The target is the ParB N-terminal domain-containing protein from Faecalibaculum rodentium.

Target sequence: MNYYDIQCLAQINEVDGDKVDELVASMLENGWQGAPILAIPDSMLITGSHRIAALRTIWDRYNTGEYEDNEVLEAKAAELLNNDDIAYDVTDLVEDAFQSYRELNDEEPEFDFDEIGWIFEGTEVEQWKSEIAEW

Starting minibinder: SKEELKKLFQENVDLLDKLVSDFLNEIGDPDSDKTIEELIQMIVDIMETYSTIRKLYEAIKALH

Predicted structure:
């Protein structure tokens, strides 16, 4: 997935403008770096609040003509916005993890795809801790 | 023993908390050099630790 696939998704975390400005400069100089942004298509971004804000800044500047007089920056901005490796569908990531789990352990995990979110929230484990504390 | 199982349970809960924190910090880090395959393995490690915790919970529950 590229910037245009995730452009309209909700950004759930506040961002530091100074960090965003640093990322804009770094992305234009070095290209995309680091792990992909995780997204739920047609819904929301899970990660990457500063990096998506930086890409949005680059998108705005690119489309308002700020880079018109600098062919190198214009080309780098276009390359960033069309980079298909900047975001990843979290459902595909989780599906691939389930497949890897099956191969490594030669068994099905004892929870399903929908339960993975509960693992990250930790609410089920906290309930178990509370029960065990009374036993 | 039940107390040995409770200790193992808490150790694995602490490990899960670390693994989840490490994963969330990794995917939020613009300087991360992790590949998709490495991110998948981090999720697998979380899944395996959770499975261990669940098995420990059921074993302790059976002793209760």
């Amino acid at each position: 997935m590229n910037y245009y696939d995730i452009q309209c998704l909700a950004q759930i975390n506040e961002v530091d403008g100074d960090k965003v400005d640093e990322l804009v400069a770094s992305m234009l100089e070095n290209g995309w770096q680091g792990a992909p942004i995780l997204a739920i298509p047609d819904s929301m971004l899970i990660t990457g609040s500063h990096r998506i804000a930086a890409l949005r800044t680059i998108w705005d500047r690119y489309n308002t003509g700020e880079y018109e007089d600098n062919e190198v920056l214009e080309a780098k901005a276009a390359e960033l916005l069309n980079n298909d490796d900047i975001a990843y569908d979290v459902t595909d990531l989780v599906e691939d993890a389930f497949q890897s789990y099956r191969e490594l352990n030669d068994e099905e995990p004892e929870f399903d795809f929908d339960e993975i979110g509960w693992i990250f929230e930790g609410t089920e484990v906290e309930q178990w801790k509370s029960e065990i504390a009374e036993w | 023993s039940k107390e040995e199982l409770k200790k193992l349970f808490q150790e694995n809960v602490d490990l899960l908390d670390k693994l989840v924190s490490d994963f969330l910090n990794e995917i939020g880090d613009p300087d991360s050099d992790k590949t998709i395959e490495e991110l998948i393995q981090m999720i697998v490690d979380i899944m395996e630790t959770y499975s261990t915790i669940r098995k420990l919970y059921e074993a302790i529950k059976a002793l209760h």

Every structure and binding effect here is computed, not measured, and reflects how a structure prediction model judges the interface.

## Step 1: V44E and M47I

V44E and M47I, both on the binder's second helix, make a better predicted binder. I47 keeps methionine's contacts with target A97, F98, Y101, P109 and F111, and its stiffer side chain may suit this hydrophobic patch. E44 lies against target S100 and Y101. Either edit could be responsible, and both carry forward into the parent, the design that later edits build on.

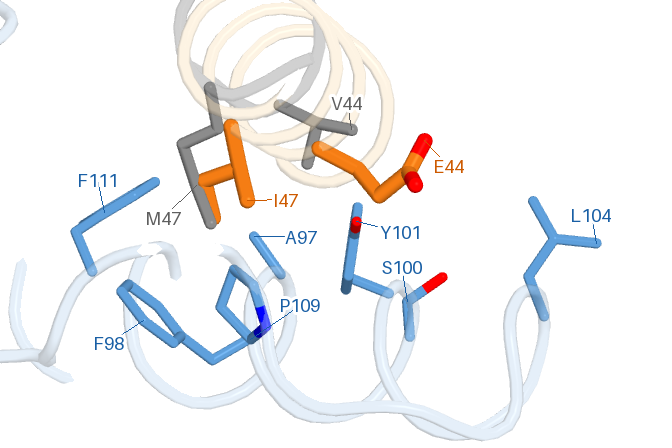
M47I and V44E near target A97, F98, Y101 and F111, with old side chains gray, new ones orange and target residues blue. Here and below, any dashes link polar atoms that lie close in one sampled model; the text goes by what most predictions agree on, which may be fewer bonds.

## Step 2: Q10N, I40T and Y50G

With Q10N, I40T and Y50G, the modelled interaction gets much weaker. T40 loses target L93, and G50 gives up tyrosine's packing against target F111, I119, V125 and W128. Binder position 10 stays peripheral, so lost hydrophobic contact is a plausible cause. The parent stays.

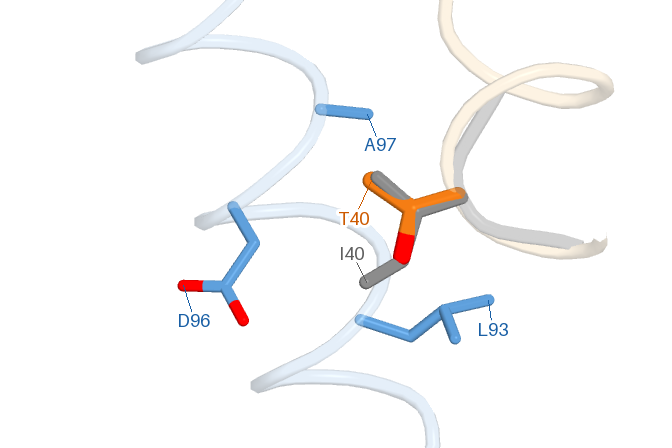
I40T beside target L93, D96 and A97, with the old binder laid onto the new pose.

## Step 3: D17Y, Y50G and E58K

The combination of D17Y, Y50G and E58K outperforms the parent in silico. Two acidic side chains with no steady partner are replaced: Y17, on the first helix, hydrogen-bonds to target E126, and K58 forms a salt bridge with target E110. G50 again only grazes the target, so either the tyrosine is dispensable or the new bonds compensate. This design becomes the parent.

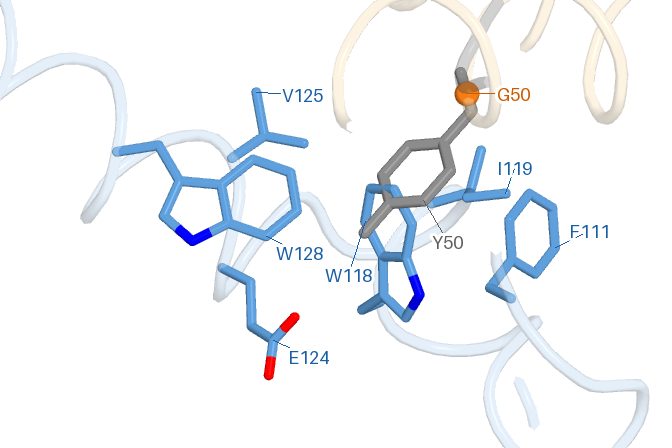
Y50G among target F111, W118, I119, V125 and W128.

## Step 4: F9L, Q10K and I40T

F9L, Q10K and I40T give a far poorer predicted binder, which the model cannot place reliably. In the parent, F9 rests against target W128, K129 and I132, and I40 against target L93, D96 and A97. Smaller side chains may loosen both patches, though there are no new contacts to check.

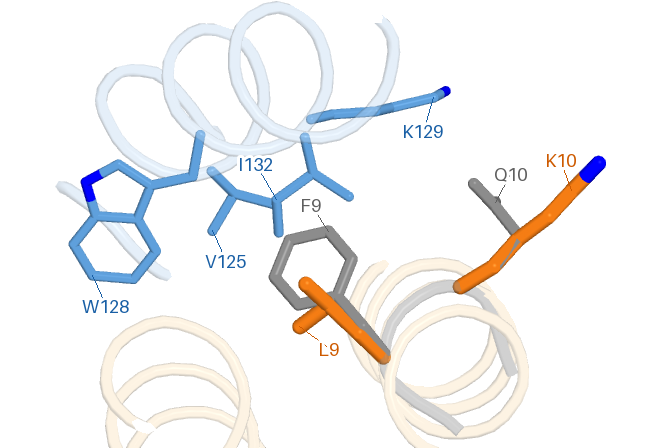
F9L and Q10K near target W128, K129 and I132, with the variant laid onto the parent's pose.

## Step 5: R54W and K55Q

Together, R54W and K55Q are computed to be strongly unfavorable. W54 still touches target E110 and W128, but arginine's salt bridges to target E115 and E124 vanish, as does lysine's to target E107. This acidic surface appears to reward positive charge at these positions.

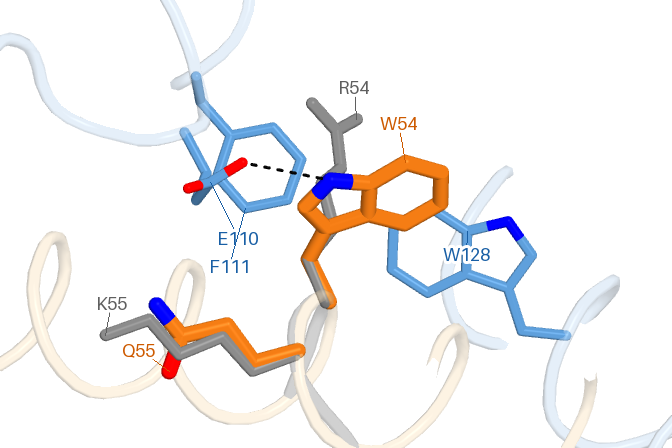
R54W and K55Q near target E110, F111 and W128, with the old binder laid onto the new pose.

## Step 6: F23I, S51R and K61F

The variant with F23I, S51R and K61F underperforms badly in silico and finds no convincing position on the target. The parent's small S51 hydrogen-bonds to target Y101 and the E110 backbone, where arginine may not fit. Losing the binder's F23 ring beside target L38 and F120 could also matter.

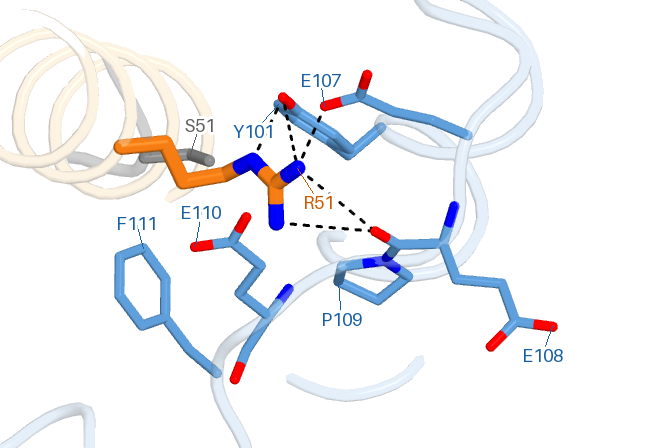
S51R beside target Y101, E107, P109 and E110.

## Step 7: L16R and G50H

After L16R and G50H, the design is predicted to bind much more weakly. R16 hydrogen-bonds to the backbone of target I119, and H50 meets target Y101, W118, I119 and W128. But the binder shifts, pulling its F23 and L24 off target L38. The local gains seem to cost it the wider fit.

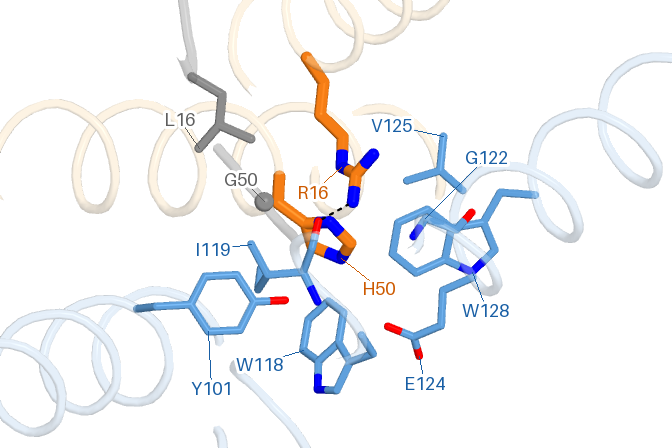
G50H and L16R among target Y101, W118, I119, V125 and W128.

## Step 8: F9H, S51Y and K55N

F9H, S51Y and K55N weaken the modelled interaction sharply, leaving the binder's placement uncertain. Judging from the parent, histidine brings polarity to target W128 and I132, tyrosine may crowd the serine's niche, and asparagine cannot keep the salt bridge to target E107.

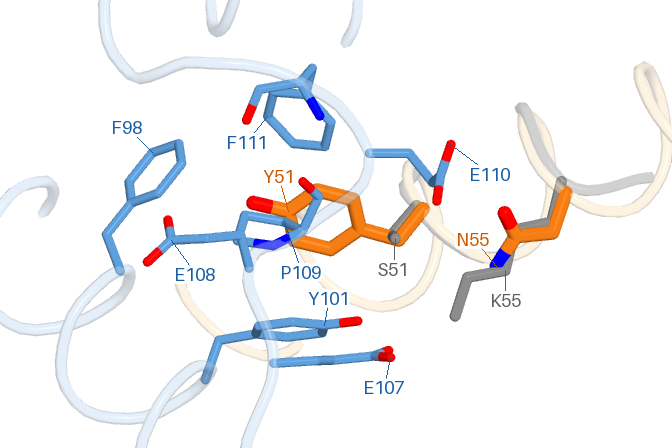
S51Y and K55N near target Y101, E107 and E110, with the variant laid onto the parent's pose.

## Step 9: L16W, I40A and Y57W

A much poorer predicted binder results from L16W, I40A and Y57W. W16 broadens its contact around target I119, and W57 keeps the hydrogen bond to target E131. A40, however, scarcely reaches target L93, D96 and A97, and binder R54 loses its bridge to target E124. Extra aromatic surface apparently cannot offset those losses.

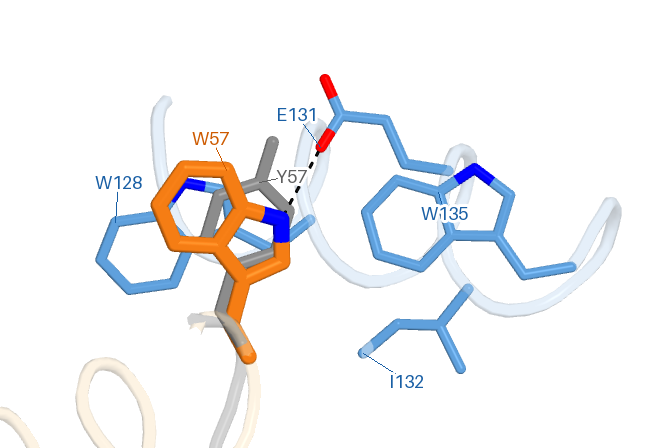
Y57W against target W128, E131, I132 and W135.

## Step 10: Q10Y and Y57V

Q10Y and Y57V leave predicted binding about the same. Y10 only brushes the target. V57 drops the hydrogen bond to target E131 but still sits against target W128, I132 and W135, suggesting that hydrophobic contact matters more here than that bond. Neither edit is kept.

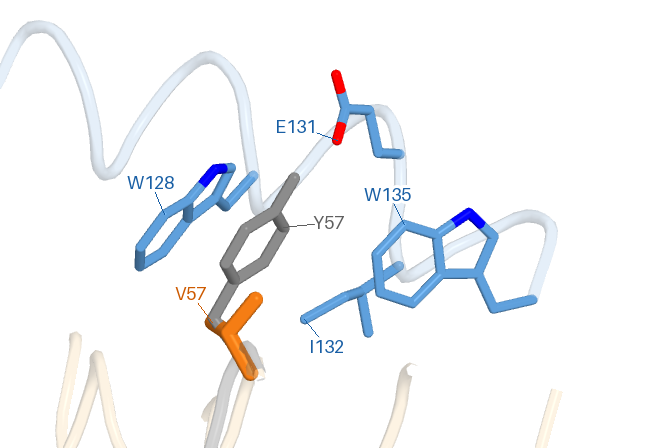
Y57V against target W128, E131, I132 and W135.

## Step 11: E44V and S51E

The pair E44V and S51E is computed to be unfavorable. Returning to V44 loses contact with target S100 and Y101. E51 hydrogen-bonds to the target backbone but brings a negative charge close to target E110, while binder K55 loses its salt bridge. Repulsion may be part of the cost.

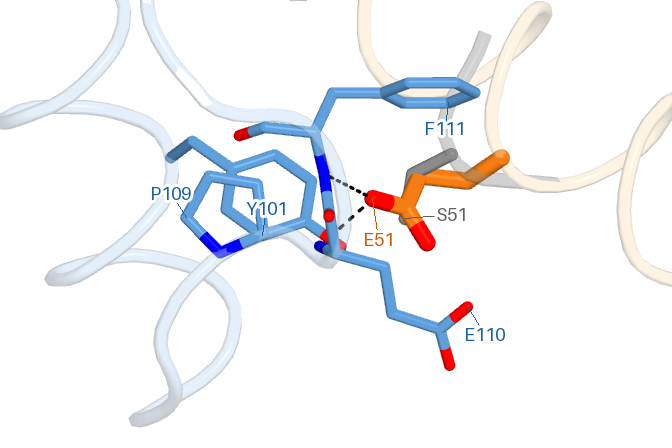
S51E beside target Y101, P109, E110 and F111.

## Step 12: E48R and Y57Q

With E48R and Y57Q, the design falls far behind the parent in silico. R48 still leans on target Y101, but Q57 hardly engages target W128, I132 and W135, and the binder shifts. Since valine holds those contacts, glutamine's polarity is a likelier problem than the missing ring.

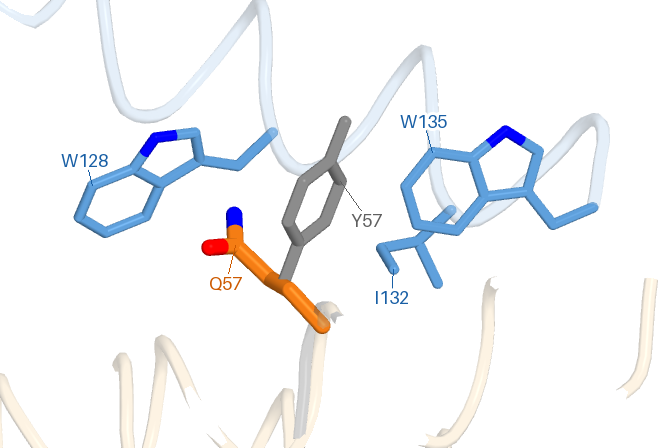
Y57Q near target W128, I132 and W135, with the old binder laid onto the new pose.

## Step 13: I40R, Y57I and I60V

I40R, Y57I and I60V are predicted to weaken binding greatly, and no dependable complex emerges. Binder positions 57 and 60, which face target I132 and W135 in the parent, stay hydrophobic. That makes a long, charged R40 beside target L93 and A97 the main suspect, though it is not tested alone.

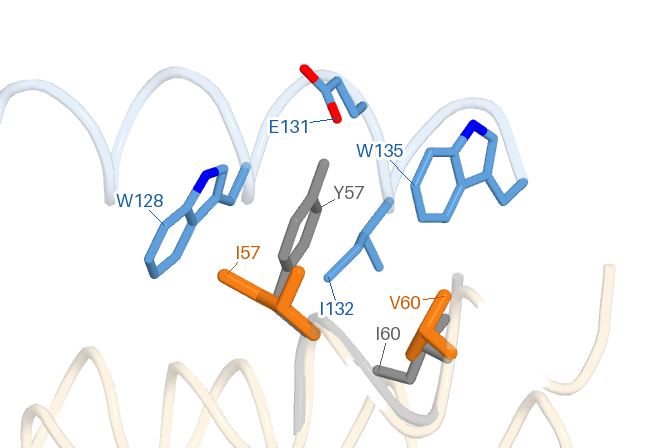
Y57I and I60V near target W128, I132 and W135, with the variant laid onto the parent's pose.

## Step 14: L24Q and I47K

L24Q and I47K produce a far poorer predicted binder with no settled pose. The parent's L24 covers target A35 and L38, and its I47 nestles among target F98, Y101 and F111. Both edits make hydrophobic contacts polar, and burying lysine's charge is probably especially costly.

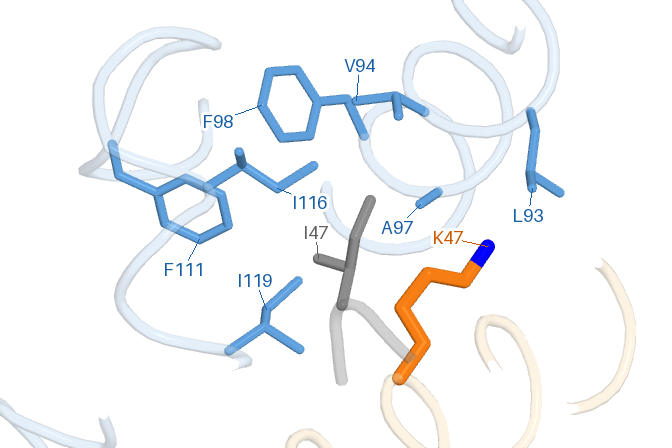
I47K among target A97, F98, F111 and I119.

## Step 15: I27M, R54N and I60N

The modelled interaction gets far weaker with I27M, R54N and I60N, and the pose is too uncertain to read. Asparagine cannot reproduce the binder's R54 salt bridges, and is likely a poor substitute for isoleucine against target I132 and W135. Methionine beside target P36 and Y88 is chemically the milder change.

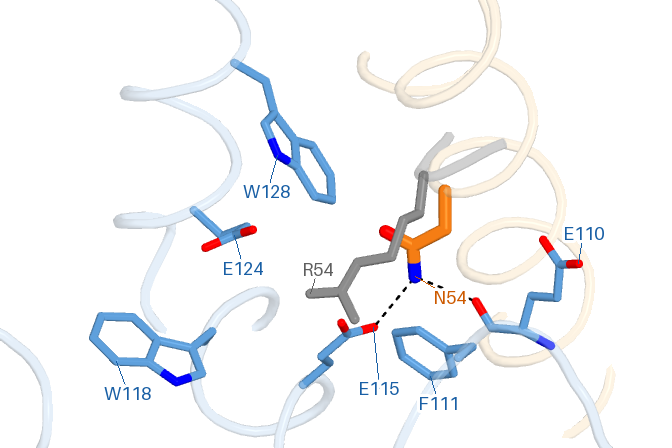
R54N near target E110, E115, W118 and E124.

## Step 16: L24N and E44K

Carrying L24N and E44K, the design is predicted to bind more weakly. N24 keeps target A35 but loses L38, while K44 keeps target S100 and Y101 but loses A97. Binder S51 also drops its hydrogen bond to target Y101. These small losses may add up.

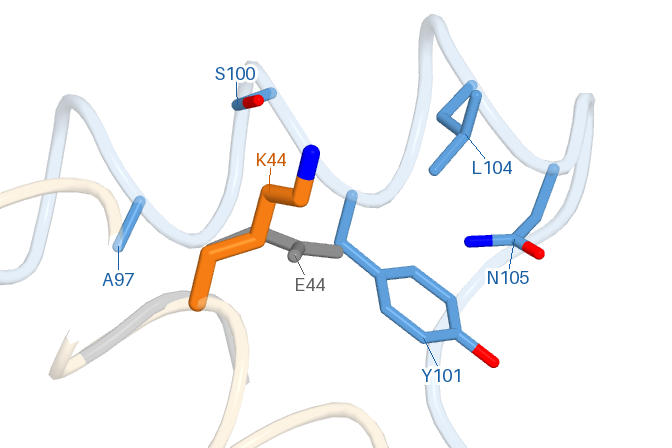
E44K beside target A97, S100, Y101 and L104.

## Step 17: S51A and I53V

S51A and I53V underperform in silico by a wide margin. V53 still contacts target W128, but A51 lacks serine's hydroxyl and loses the hydrogen bonds to target Y101 and the E110 backbone. Those bonds are the likelier explanation, although the two edits are not separated.

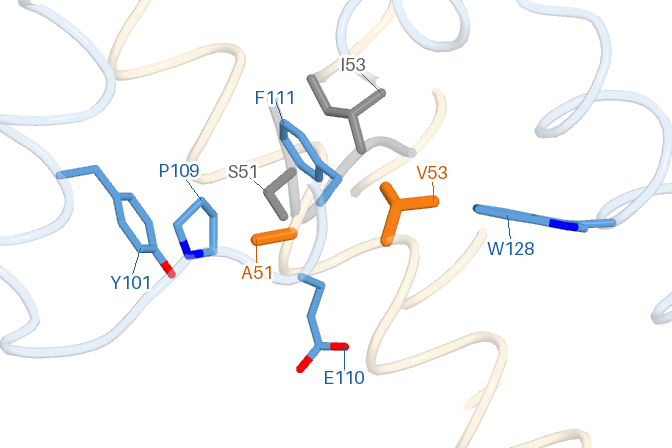
S51A and I53V near target Y101, P109, E110 and W128.

## Step 18: K6G, F23H and L39Q

K6G, F23H and L39Q are computed to be highly unfavorable. G6 lets go of target I132, H23 only skims target L38 and F120, and Q39 makes little contact with target L93. Thinner packing on both binder helices probably accounts for the result.

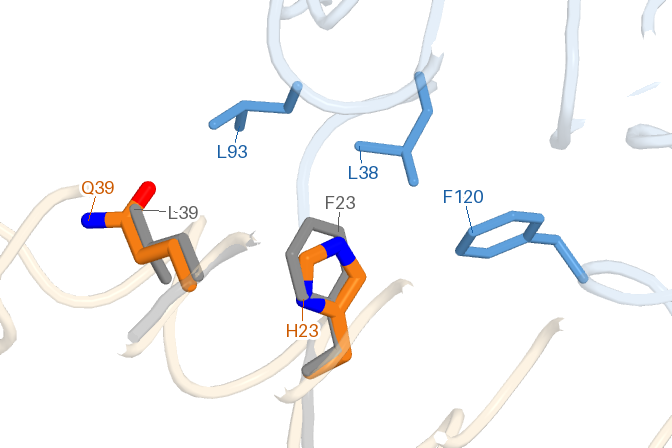
F23H and L39Q near target L38, L93 and F120.

## What the predictions favor

The best design is the parent from step 3, a far better predicted binder than the start. It carries D17Y, V44E, M47I, Y50G and E58K.

Final sequence: SKEELKKLFQENVDLLYKLVSDFLNEIGDPDSDKTIEELIQMIEDIIETGSTIRKLYKAIKALH

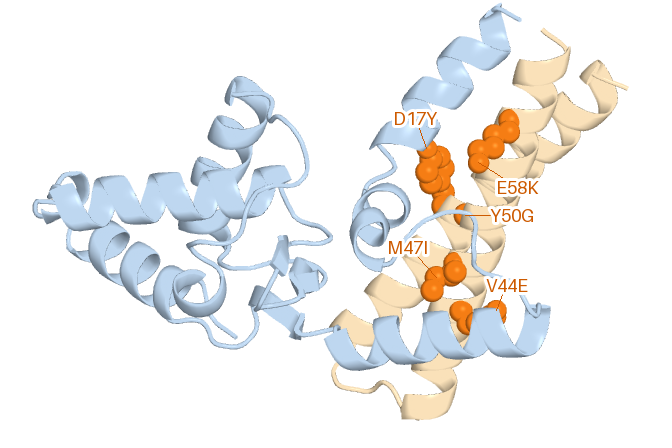
The final complex, with the target pale blue, the binder pale orange and side chains that differ from the start as orange spheres.

Every step combines edits, so preferences at single positions are inferences. The predictions favor a hydrophobic face spanning both binder helices: F23 and L24 at target L38, I40 at target L93 and A97, and I47 among target F98, Y101 and F111. Binder F9, Y57 and I60 cover the patch formed by target W128, I132 and W135, where valine also seems adequate at position 57.

Around that face, the predictions favor partners for the target's glutamates: positive charges at binder positions 54, 55 and 58, and a hydrogen-bonding tyrosine at 17. Binder position 51 does best with a small, hydrogen-bonding serine, while position 50 can go without a side chain.

The changes to avoid, by these predictions, are making the hydrophobic face polar or charged, shrinking binder I40, neutralizing R54 or K55, and replacing S51. Larger side chains at binder position 16 add contacts, but appear only in much poorer predicted binders.